# Mutations in an antibody Fv directed at an Erysipelotrichales histidine kinase

The target was a histidine kinase from Erysipelotrichales, possibly a single domain of it: MQEIAMNILDIAYNSIKAKADLIKIIIYDSSKVNIIKIEIIDNGTGMDQETVKKVINPFYTTRTTRKVGLGIPMFKENIEATGGKFSIESTIGKGTVVTGEFVKNHIDTPPMGNLIDTIVTLIQANDKIDYLFKYTNDDFEFILDTKEIKQILDGVAINLPEIIIWLKNYIKEGLHK

The starting Fv had these heavy (HC) and light (LC) chains, each numbered sequentially: VH: QVQLQESGPGLVKPSETLSLTCTVSGFTLKYYDLHWVRQAPGKGLEWLGVIDLFDRLFYNTPFTSRLTISVDTSKNQFSLKLSSVTAADTAVYYCARNGLYAILHWGQGTLVTVSS VL: EIVLTQSPDFQSVTPKEKVTITCRASQSVDYLLHWYQQKPDQSPKLLIKHISILQSGIPSRFSGSGSGTDFTLTINSLEAEDAATYYCQQSFSSIKTFGQGTKLEIK

Structure prediction before any mutation:
């Protein structure tokens, strides 16, 4: 079973393919409530309701042998295997919201995995996209807004090797409070 | 620390537009859900609407045609406009903030009276 | 719209007694049910989030329980300062709703 961070990466790549210039990734990770809730929201091209039905239907994806779009059916299956809830909302011209909620203490719930690598990989994949990353657990919240970082960088590319090293350390410190 | 403060006219004439501003400090507006709630005198709390951190607007059903919520991040403010008011819109109006949790931080409230 | 119905609307209580307030939702709200306290001329104050999680600074005499559609706020030993109106609120729907409120008074 894929780690949650890899599911996030796969879903966010769909947002990049949908020509989003803003992607927000919101994680609520609570032992007290016993959930891991993930929302991935983009301002890309969006999908009509027929396309939404197609991308969430494992019967269609499995039968077509297509590799694109396997992230959404796999995410849905992984969540529902834990007794969790999955949803997707999309509107042509407005974008897409993918929501998944794992039951955290379920035996089949995958580990979170490497969120640092996921975030950095997304930033490197397209330096023109702005990302908002917000992680909240029972103890703290961490916010990374690449639009604000790009303003501080004042024309220096966010994906330069030195900047990526700094981002990794910044995220690591923010997630290990 | 986190603070929210409502401001605007205390008296509005019937059929006009009620306009309120919430000024915030101690947090960055765009990272949180921003709510408006009201309470008519002697009545319970009535949720009006929210602008979420994704800039999506959700309005309570009776208000969908009259209510506008907007944000001005450069001024650390978000606003309420309620058009075509009547005496039934007389209430204390609260601005409030949450993120992924319940509504946690409230303004002090401001009374708006709709009267000729 | 998810309707939240509280019971009772009003209760007159003696200090040190146990008080129970119920909230019934018209459909399941999962864990997204919260309790607020409001004293006269004050803003609402979050007591309990997510059914049973006590907000920081709230006395341990307050507790919450329930699941699905039926929820309870309990005050184990009422203090005079607990005279207030109490509201449940759901955040499961994109359109949030409050219960009608329960007013507690001291006898």
């Amino acid at each position: 079973m894929q780690e949650i961070a890899m599911n996030i990466l796969d879903i966010a790549y769909n947002s990049i393919k949908a020509k989003a210039d803003l992607i927000k990734i919101i994680i609520y990770d609570s032992s007290k409530v016993n959930i891991i809730k993930i929302e991935i929201i983009d301002n890309g091209t969006g999908m009509d309701q027929e396309t939404v039905k197609k991308v969430i239907n494992p019967f269609y994806t499995t039968r077509t042998t297509r590799k694109v779009g396997l992230g959404i059916p796999m995410f849905k299956e992984n969540i529902e295997a834990t007794g969790g809830k999955f949803s997707i909302e999309s509107t042509i011209g407005k974008g897409t919201v993918v929501t998944g909620e794992f039951v955290k203490n379920h035996i089949d719930t995958p580990p979170m995995g490497n969120l640092i690598d996921t975030i950095v990989t997304l930033i490197q994949a397209n330096d023109k996209i702005d990302y908002l990353f917000k992680y909240t657990n029972d103890d703290f919240e961490f916010i990374l807004d690449t639009k604000e970082i790009k303003q501080i960088l004042d024309g220096v590319a966010i994906n330069l090797p030195e900047i990526i090293i700094w981002l990794k350390n910044y995220i690591k410190e923010g997630l290990h409070k | 620390q986190v603070q929210l403060q409502e401001s605007g006219p205390g008296l509005v004439k019937p059929s006009e537009t009620l306009s309120l501003t919430c000024t915030v400090s101690g947090f960055t507006l765009k990272y949180y859900d921003l709510h408006w709630v009201r309470q008519a005198p002697g009545k319970g709390l009535e949720w009006l609407g929210v602008i979420d951190l994704f800039d999506r607007l959700f309005y309570n059903t009776p208000f969908t045609s009259r209510l506008t919520i907007s944000v001005d991040t450069s001024k650390n403010q978000f606003s309420l406009k309620l058009s075509s008011v009547t005496a039934a819109d007389t209430a204390v109006y609260y601005c409030a903030r949450n993120g992924l949790y319940a509504i946690l931080h409230w303004g002090q409230g401001t009374l708006v009276t709709v009267s000729s | 719209e998810i309707v939240l119905t509280q019971s009772p609307d009003f209760q007159s209580v003696t200090p040190k007694e146990k008080v129970t307030i119920t909230c019934r939702a018209s459909q399941s709200v999962d864990y997204l049910l919260h309790w607020y306290q409001q004293k006269p001329d004050q803003s609402p104050k979050l007591l309990i989030k997510h059914i049973s999680i006590l907000q920081s600074g709230i006395p341990s005499r307050f507790s919450g329980s329930g699941s699905g559609t039926d929820f309870t706020l309990t005050i184990n030993s009422l203090e005079a300062e607990d005279a207030a109106t109490y509201y449940c609120q759901q955040s499961f729907s994109s359109i949030k709703t409050f219960g009608q409120g329960t007013k507690l008074e001291i006898k």

All structures and binding effects described here were predicted, not measured.

## Design 1: HC Lys30Thr/Tyr101Gly and LC Asp30Gly

With these three mutations, the Fv was predicted to bind far less tightly than the starting design, which was retained. Originally, HC Lys30 formed salt bridges with target Asp145 and Glu148, HC Tyr101 lay against target Tyr28, and LC Asp30 paired with target Lys85. The variant could not be placed reliably on the target, so its contacts were unknown.

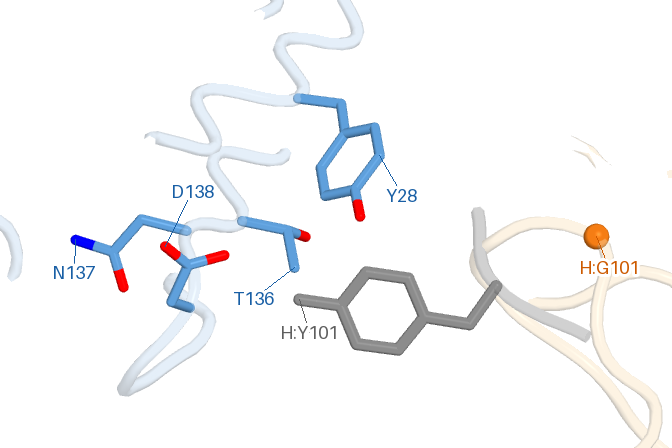
HC Tyr101Gly is overlaid on the earlier pose near target Tyr28 and Thr136, with the old side chain gray, the new residue orange and target residues blue. Dashes in these pictures mark polar contacts in a single prediction; a bond that most other predictions lack is treated as absent in the text.

## Design 2: HC Lys30Thr

The predicted effect of HC Lys30Thr alone on affinity was beneficial, and it was carried forward. Threonine gave up both salt bridges and only grazed target Lys24 and Leu132, while neighboring HC Tyr31 gained a hydrogen bond to target Glu148. The shorter side chain may have freed that glutamate for a new partner. The result also suggested that the loss in design 1 involved one or both of the other mutations.

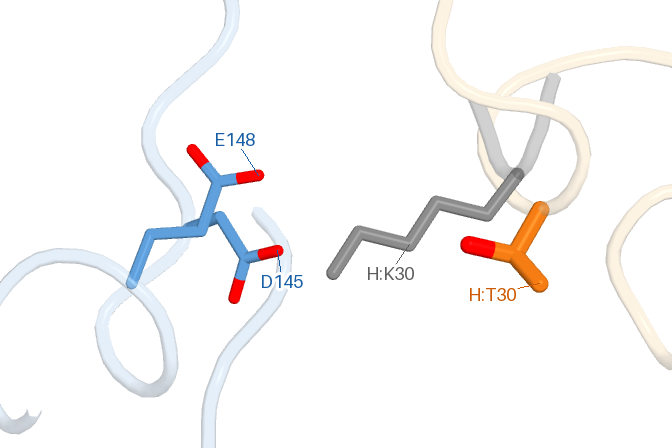
HC Lys30Thr is shown with target Asp145 and Glu148.

## Design 3: HC Tyr101Arg and LC Asp30Glu

When this pair was introduced into the best design so far, modelled binding declined sharply, and neither mutation was kept. In design 2, HC Tyr101 had contacted target Tyr28 and Lys37 and hydrogen-bonded to target Glu39. Arginine might have been repelled by that lysine, and the longer LC Glu30 by nearby target Glu101, but no dependable complex emerged to support either idea.

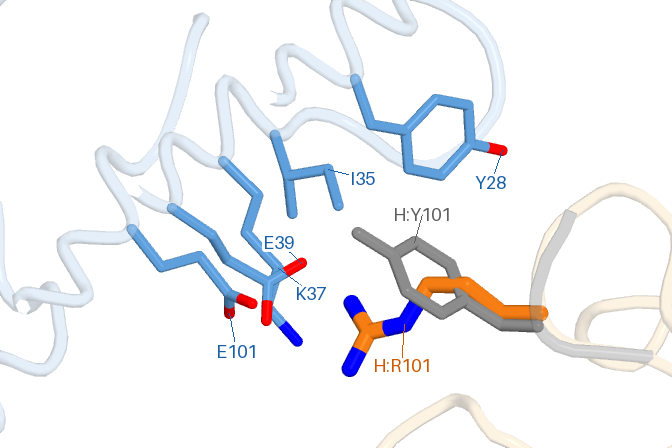
HC Tyr101Arg is overlaid on the earlier pose beside target Tyr28, Lys37 and Glu39.

## Design 4: HC Tyr31His/Tyr101Glu and LC Ser91Asp

Compared with design 2, this triple mutant was predicted to bind better, and it became the best design so far. Like the tyrosine, HC His31 rested against target Leu132, Ile143 and Asp145, with a hydrogen bond to the aspartate and a backbone hydrogen bond to target Lys134. The bond to target Glu148 passed to HC Thr28. HC Glu101 still touched target Tyr28 but lost target Lys37 and Glu39, and LC position 91 made no stable contact before or after.

Nearby, HC Tyr32 gained contact with target Ile143, and HC Leu100 exchanged target Tyr28 for Glu141. The heavy-chain loops may have settled more closely on the strand bearing target Glu141 and Ile143, although no single mutation could be credited.

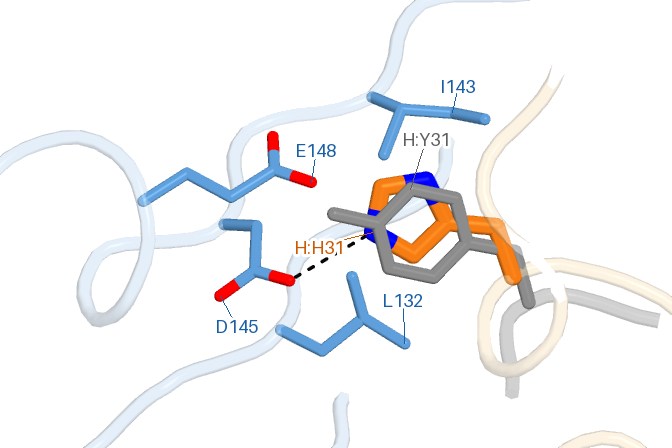
HC Tyr31His is shown with target Leu132, Ile143, Asp145 and Glu148.

## Design 5: HC Thr28Ser/Tyr32His/Arg56Thr

With these mutations, the Fv was expected to bind much less tightly than design 4, and they were discarded. HC Ser28 preserved the hydrogen bond to target Glu148. HC His32, however, only brushed target Lys134, Glu141 and Ile143, losing the tyrosine's close fit and its hydrogen bond to the glutamate. HC Thr56 lost the arginine's marginal contacts with target Glu39, Glu89 and Val97. Histidine's shorter reach was a plausible cause, though it was not tested alone.

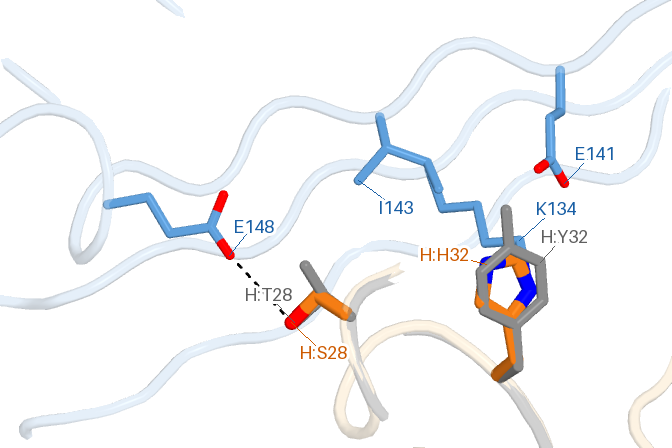
HC Thr28Ser/Tyr32His is shown with target Lys134, Glu141, Ile143 and Glu148.

## Design 6: HC His31Phe/Phe54Glu/Glu101Met

The computed effect of this combination on affinity was strongly detrimental, so design 4 was retained. No reliable binding geometry was obtained. Phenylalanine could not supply the side-chain hydrogen bond from HC His31 to target Asp145. HC Phe54 had covered target Lys24, Ile26, Glu39 and Ile41, where glutamate would probably place a charge beside two hydrophobic residues and another acid. The part played by HC Met101 was unresolved.

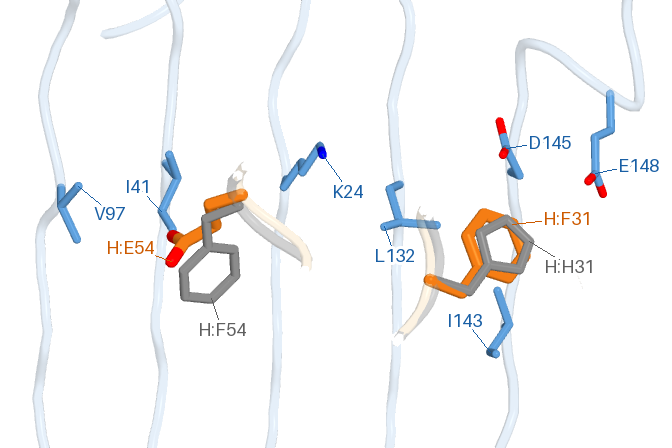
HC His31Phe/Phe54Glu is overlaid on the earlier pose near target Lys24, Ile41, Ile143 and Asp145.

## Design 7: HC Thr28His and LC Asp30Gln/His50Val

When these mutations were added to design 4, predicted binding fell steeply, and they were dropped. Each replaced a polar partner: HC Thr28 had bonded to target Glu148, LC Asp30 to target Lys85, and LC His50 to target Tyr28 while also touching target Val33. Glutamine cannot form a salt bridge, nor valine a side-chain hydrogen bond, but the variant's placement was too uncertain to show which loss mattered.

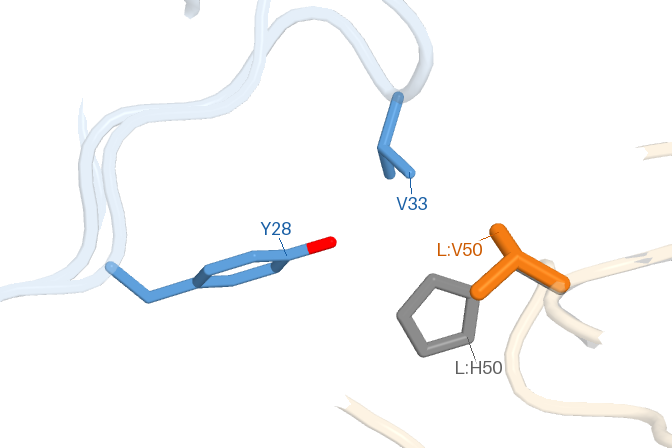
LC His50Val is overlaid on the earlier pose beside target Tyr28 and Val33.

## Design 8: HC Glu101Val

Against the best design so far, HC Glu101Val was predicted to be about equivalent, and glutamate was retained. Both side chains lay against target Tyr28, suggesting that this contact did not depend on a negative charge.

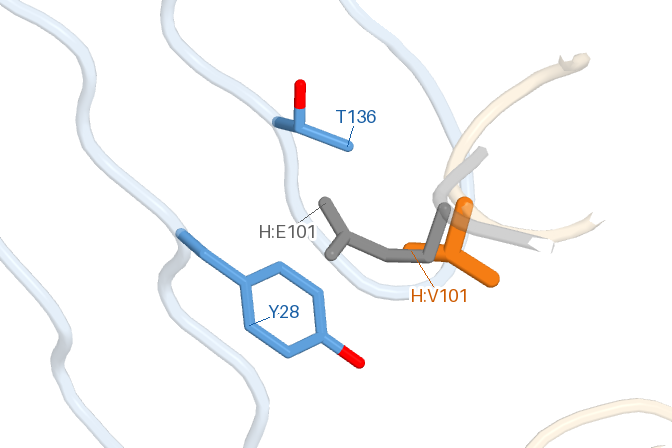
HC Glu101Val is shown with target Tyr28 and Thr136.

## Design 9: HC Tyr32Val/Leu100Gln

With this pair, the modelled Fv bound far less tightly than design 4, which remained the reference. HC Val32 made no lasting contact where tyrosine had engaged target Glu141 and Ile143. HC Gln100 still met target Thr136 but lost the leucine's contacts with target Phe140 and Glu141. Both mutations thinned the interface around the same glutamate, and either could have driven the decline.

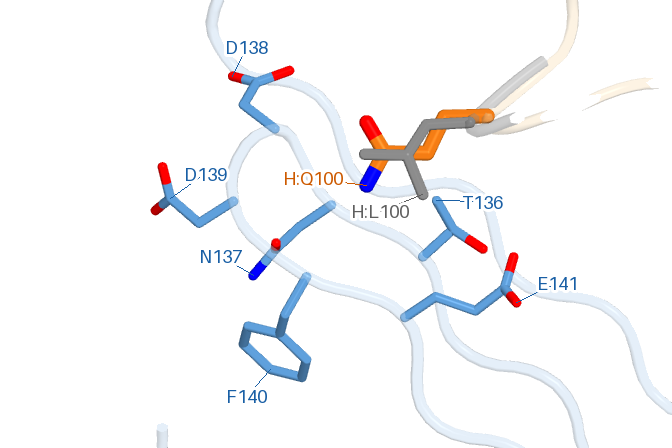
HC Leu100Gln is shown with target residues Thr136 through Glu141.

## Design 10: HC Asp55Lys and LC Ile53Thr

The expected effect of these two mutations on affinity was severely detrimental, and neither was adopted. HC Asp55 had lightly touched target Lys24, and LC Ile53 had leaned on target Lys32. Repulsion between lysines at the first site and lost nonpolar surface at the second were possible explanations, but the complex could not be modelled with confidence.

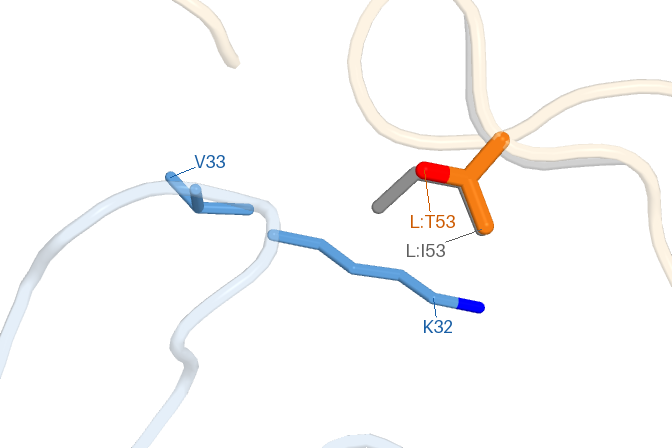
LC Ile53Thr is overlaid on the earlier pose beside target Lys32 and Val33.

## Design 11: HC His31Lys and LC Tyr31Met

When this pair was introduced into design 4, computed binding weakened greatly, and both mutations were set aside. Two rings were replaced by flexible chains: HC His31 had sat against target Leu132, Ile143 and Asp145, and LC Tyr31 against target Val33 and Ile35. These largely hydrophobic patches may suit rings better, although no trustworthy pose was available to confirm it.

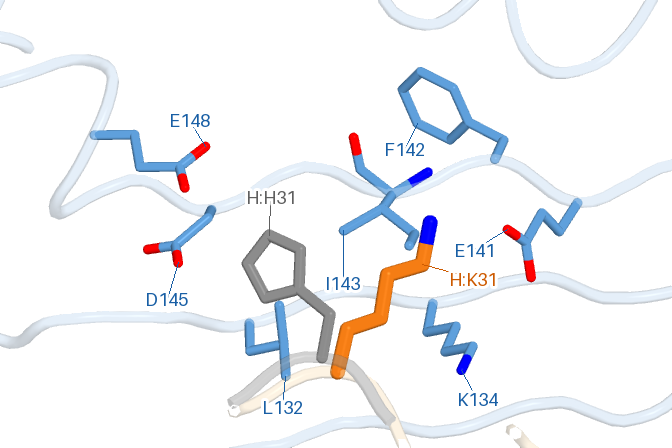
HC His31Lys is overlaid on the earlier pose near target Leu132, Lys134, Ile143 and Asp145.

## Design 12: HC Thr28Arg/Tyr32Glu

Relative to design 4, this double mutant was predicted to bind far worse and was not kept. HC Arg28 replaced the hydrogen bond to target Glu148 with a salt bridge, and HC Glu32 formed another with target Lys134. However, HC Glu32 also lost the tyrosine's packing and sat close to the like-charged target Glu141, while HC Leu100 lost target Thr136. Repulsion and poorer packing apparently outweighed the new ion pairs.

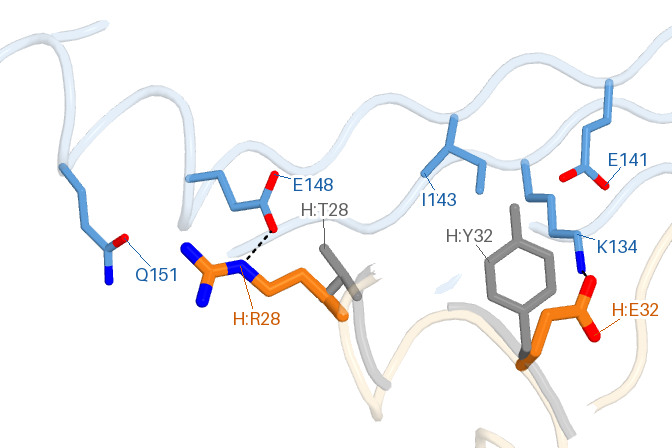
HC Thr28Arg/Tyr32Glu is shown with target Lys134, Glu141, Ile143 and Glu148.

## Design 13: HC Gly99Lys

With HC Gly99Lys, the Fv was predicted to bind much less tightly, and design 4 was retained. Glycine had made only a glancing contact with target Glu141. Lysine instead formed a salt bridge with target Glu39 and lay against target Glu89 and Val97, with the Fv in a different pose. The original arrangement probably had no room for a long side chain here.

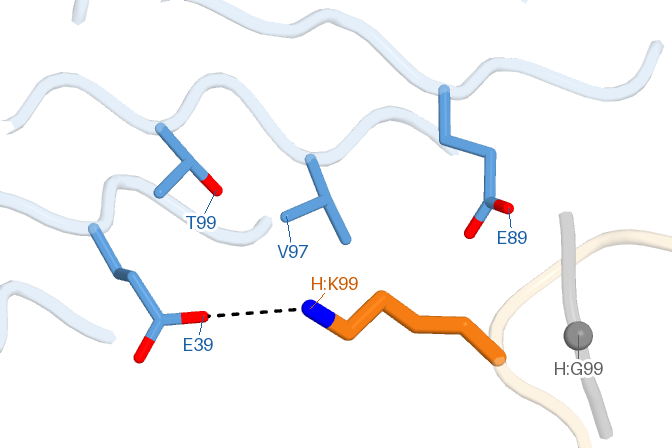
HC Gly99Lys is shown near target Glu39, Glu89 and Val97, with the earlier binder overlaid on the new pose.

## Design 14: LC Leu32Gln/Phe92Tyr

The predicted effect of this pair on affinity was beneficial, and the variant replaced design 4 as the best design so far. LC position 32 made no persistent target contact as either residue. LC Tyr92 just reached target Lys85, perhaps through its added hydroxyl, and HC Leu100 gained contact with target Asp139. These small changes did not clearly explain the gain or assign it to either mutation.

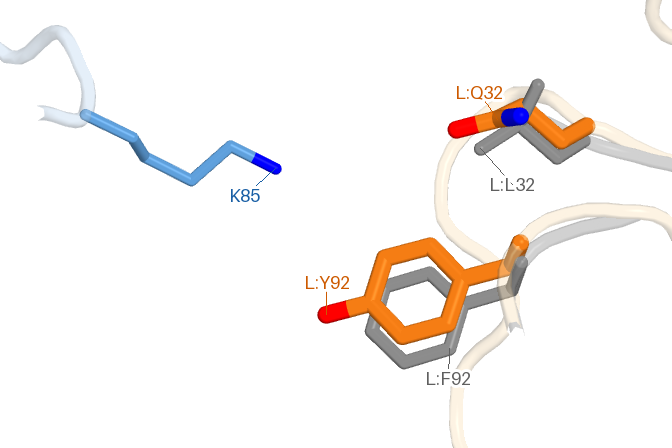
LC Leu32Gln/Phe92Tyr is shown with target Lys85.

## Design 15: HC Leu100Arg and LC Asp30Arg

When both arginines were introduced into design 14, predicted binding held roughly steady, and they were not carried forward. HC Arg100 kept the leucine's contacts with target Thr136, Asp139, Phe140 and Glu141 and added hydrogen bonds to the backbone of target Asp138 and Asp139. LC Arg30 reversed the aspartate's charge relationships, pairing with target Glu101 while lying against the like-charged target Lys85. The mutations may have been individually neutral or may have offset each other.

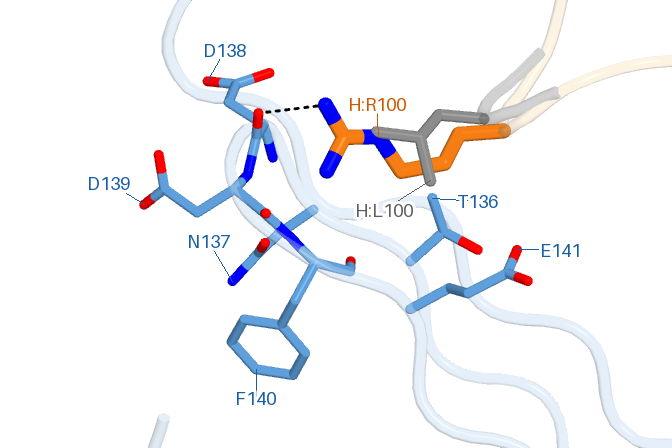
HC Leu100Arg is shown with target residues Thr136 through Glu141.

## Final design: HC Lys30Thr/Tyr31His/Tyr101Glu and LC Leu32Gln/Ser91Asp/Phe92Tyr

Design 14 was the best overall, with a confidently modelled interface and far better predicted binding than the starting Fv: VH: QVQLQESGPGLVKPSETLSLTCTVSGFTLTHYDLHWVRQAPGKGLEWLGVIDLFDRLFYNTPFTSRLTISVDTSKNQFSLKLSSVTAADTAVYYCARNGLEAILHWGQGTLVTVSS VL: EIVLTQSPDFQSVTPKEKVTITCRASQSVDYQLHWYQQKPDQSPKLLIKHISILQSGIPSRFSGSGSGTDFTLTINSLEAEDAATYYCQQDYSSIKTFGQGTKLEIK

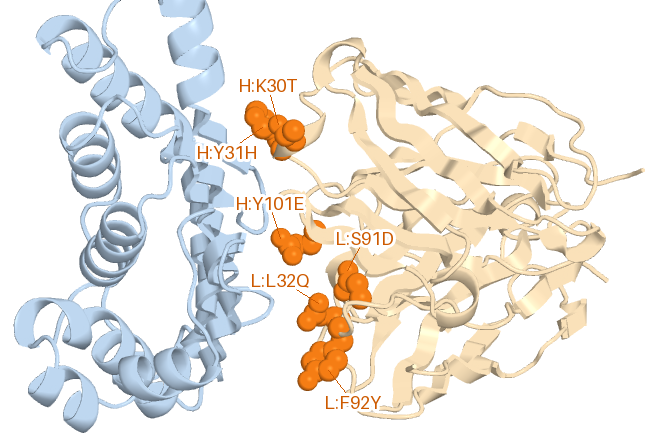
The final complex is shown with the target pale blue, the binder pale orange and side chains that differ from the start as orange spheres.

## What the predictions favored

The predictions favored rings that both packed and hydrogen-bonded along the target strand from Glu141 to Asp145: histidine or tyrosine at HC 31 and tyrosine at HC 32. Threonines at HC 28 and 30 accompanied them, the former bonding to target Glu148. HC Leu53 and Phe54 covered the hydrophobic patch around target Ile26, and leucine, or possibly arginine, suited HC 100 against target Thr136 and Phe140. LC Tyr31, His50 and Ile53 engaged the target segment from Tyr28 to Ile35. HC 101 accepted glutamate or valine, and LC 30 found a salt-bridge partner with either charge.

The predictions argued against lysine in place of HC Gly99, the only large loss traced to a single mutation. Every design that replaced HC Tyr32 also fared far worse, as did the one placing an acid at HC 54, although each carried other mutations. Overall, preserving close packing was favored over adding salt bridges.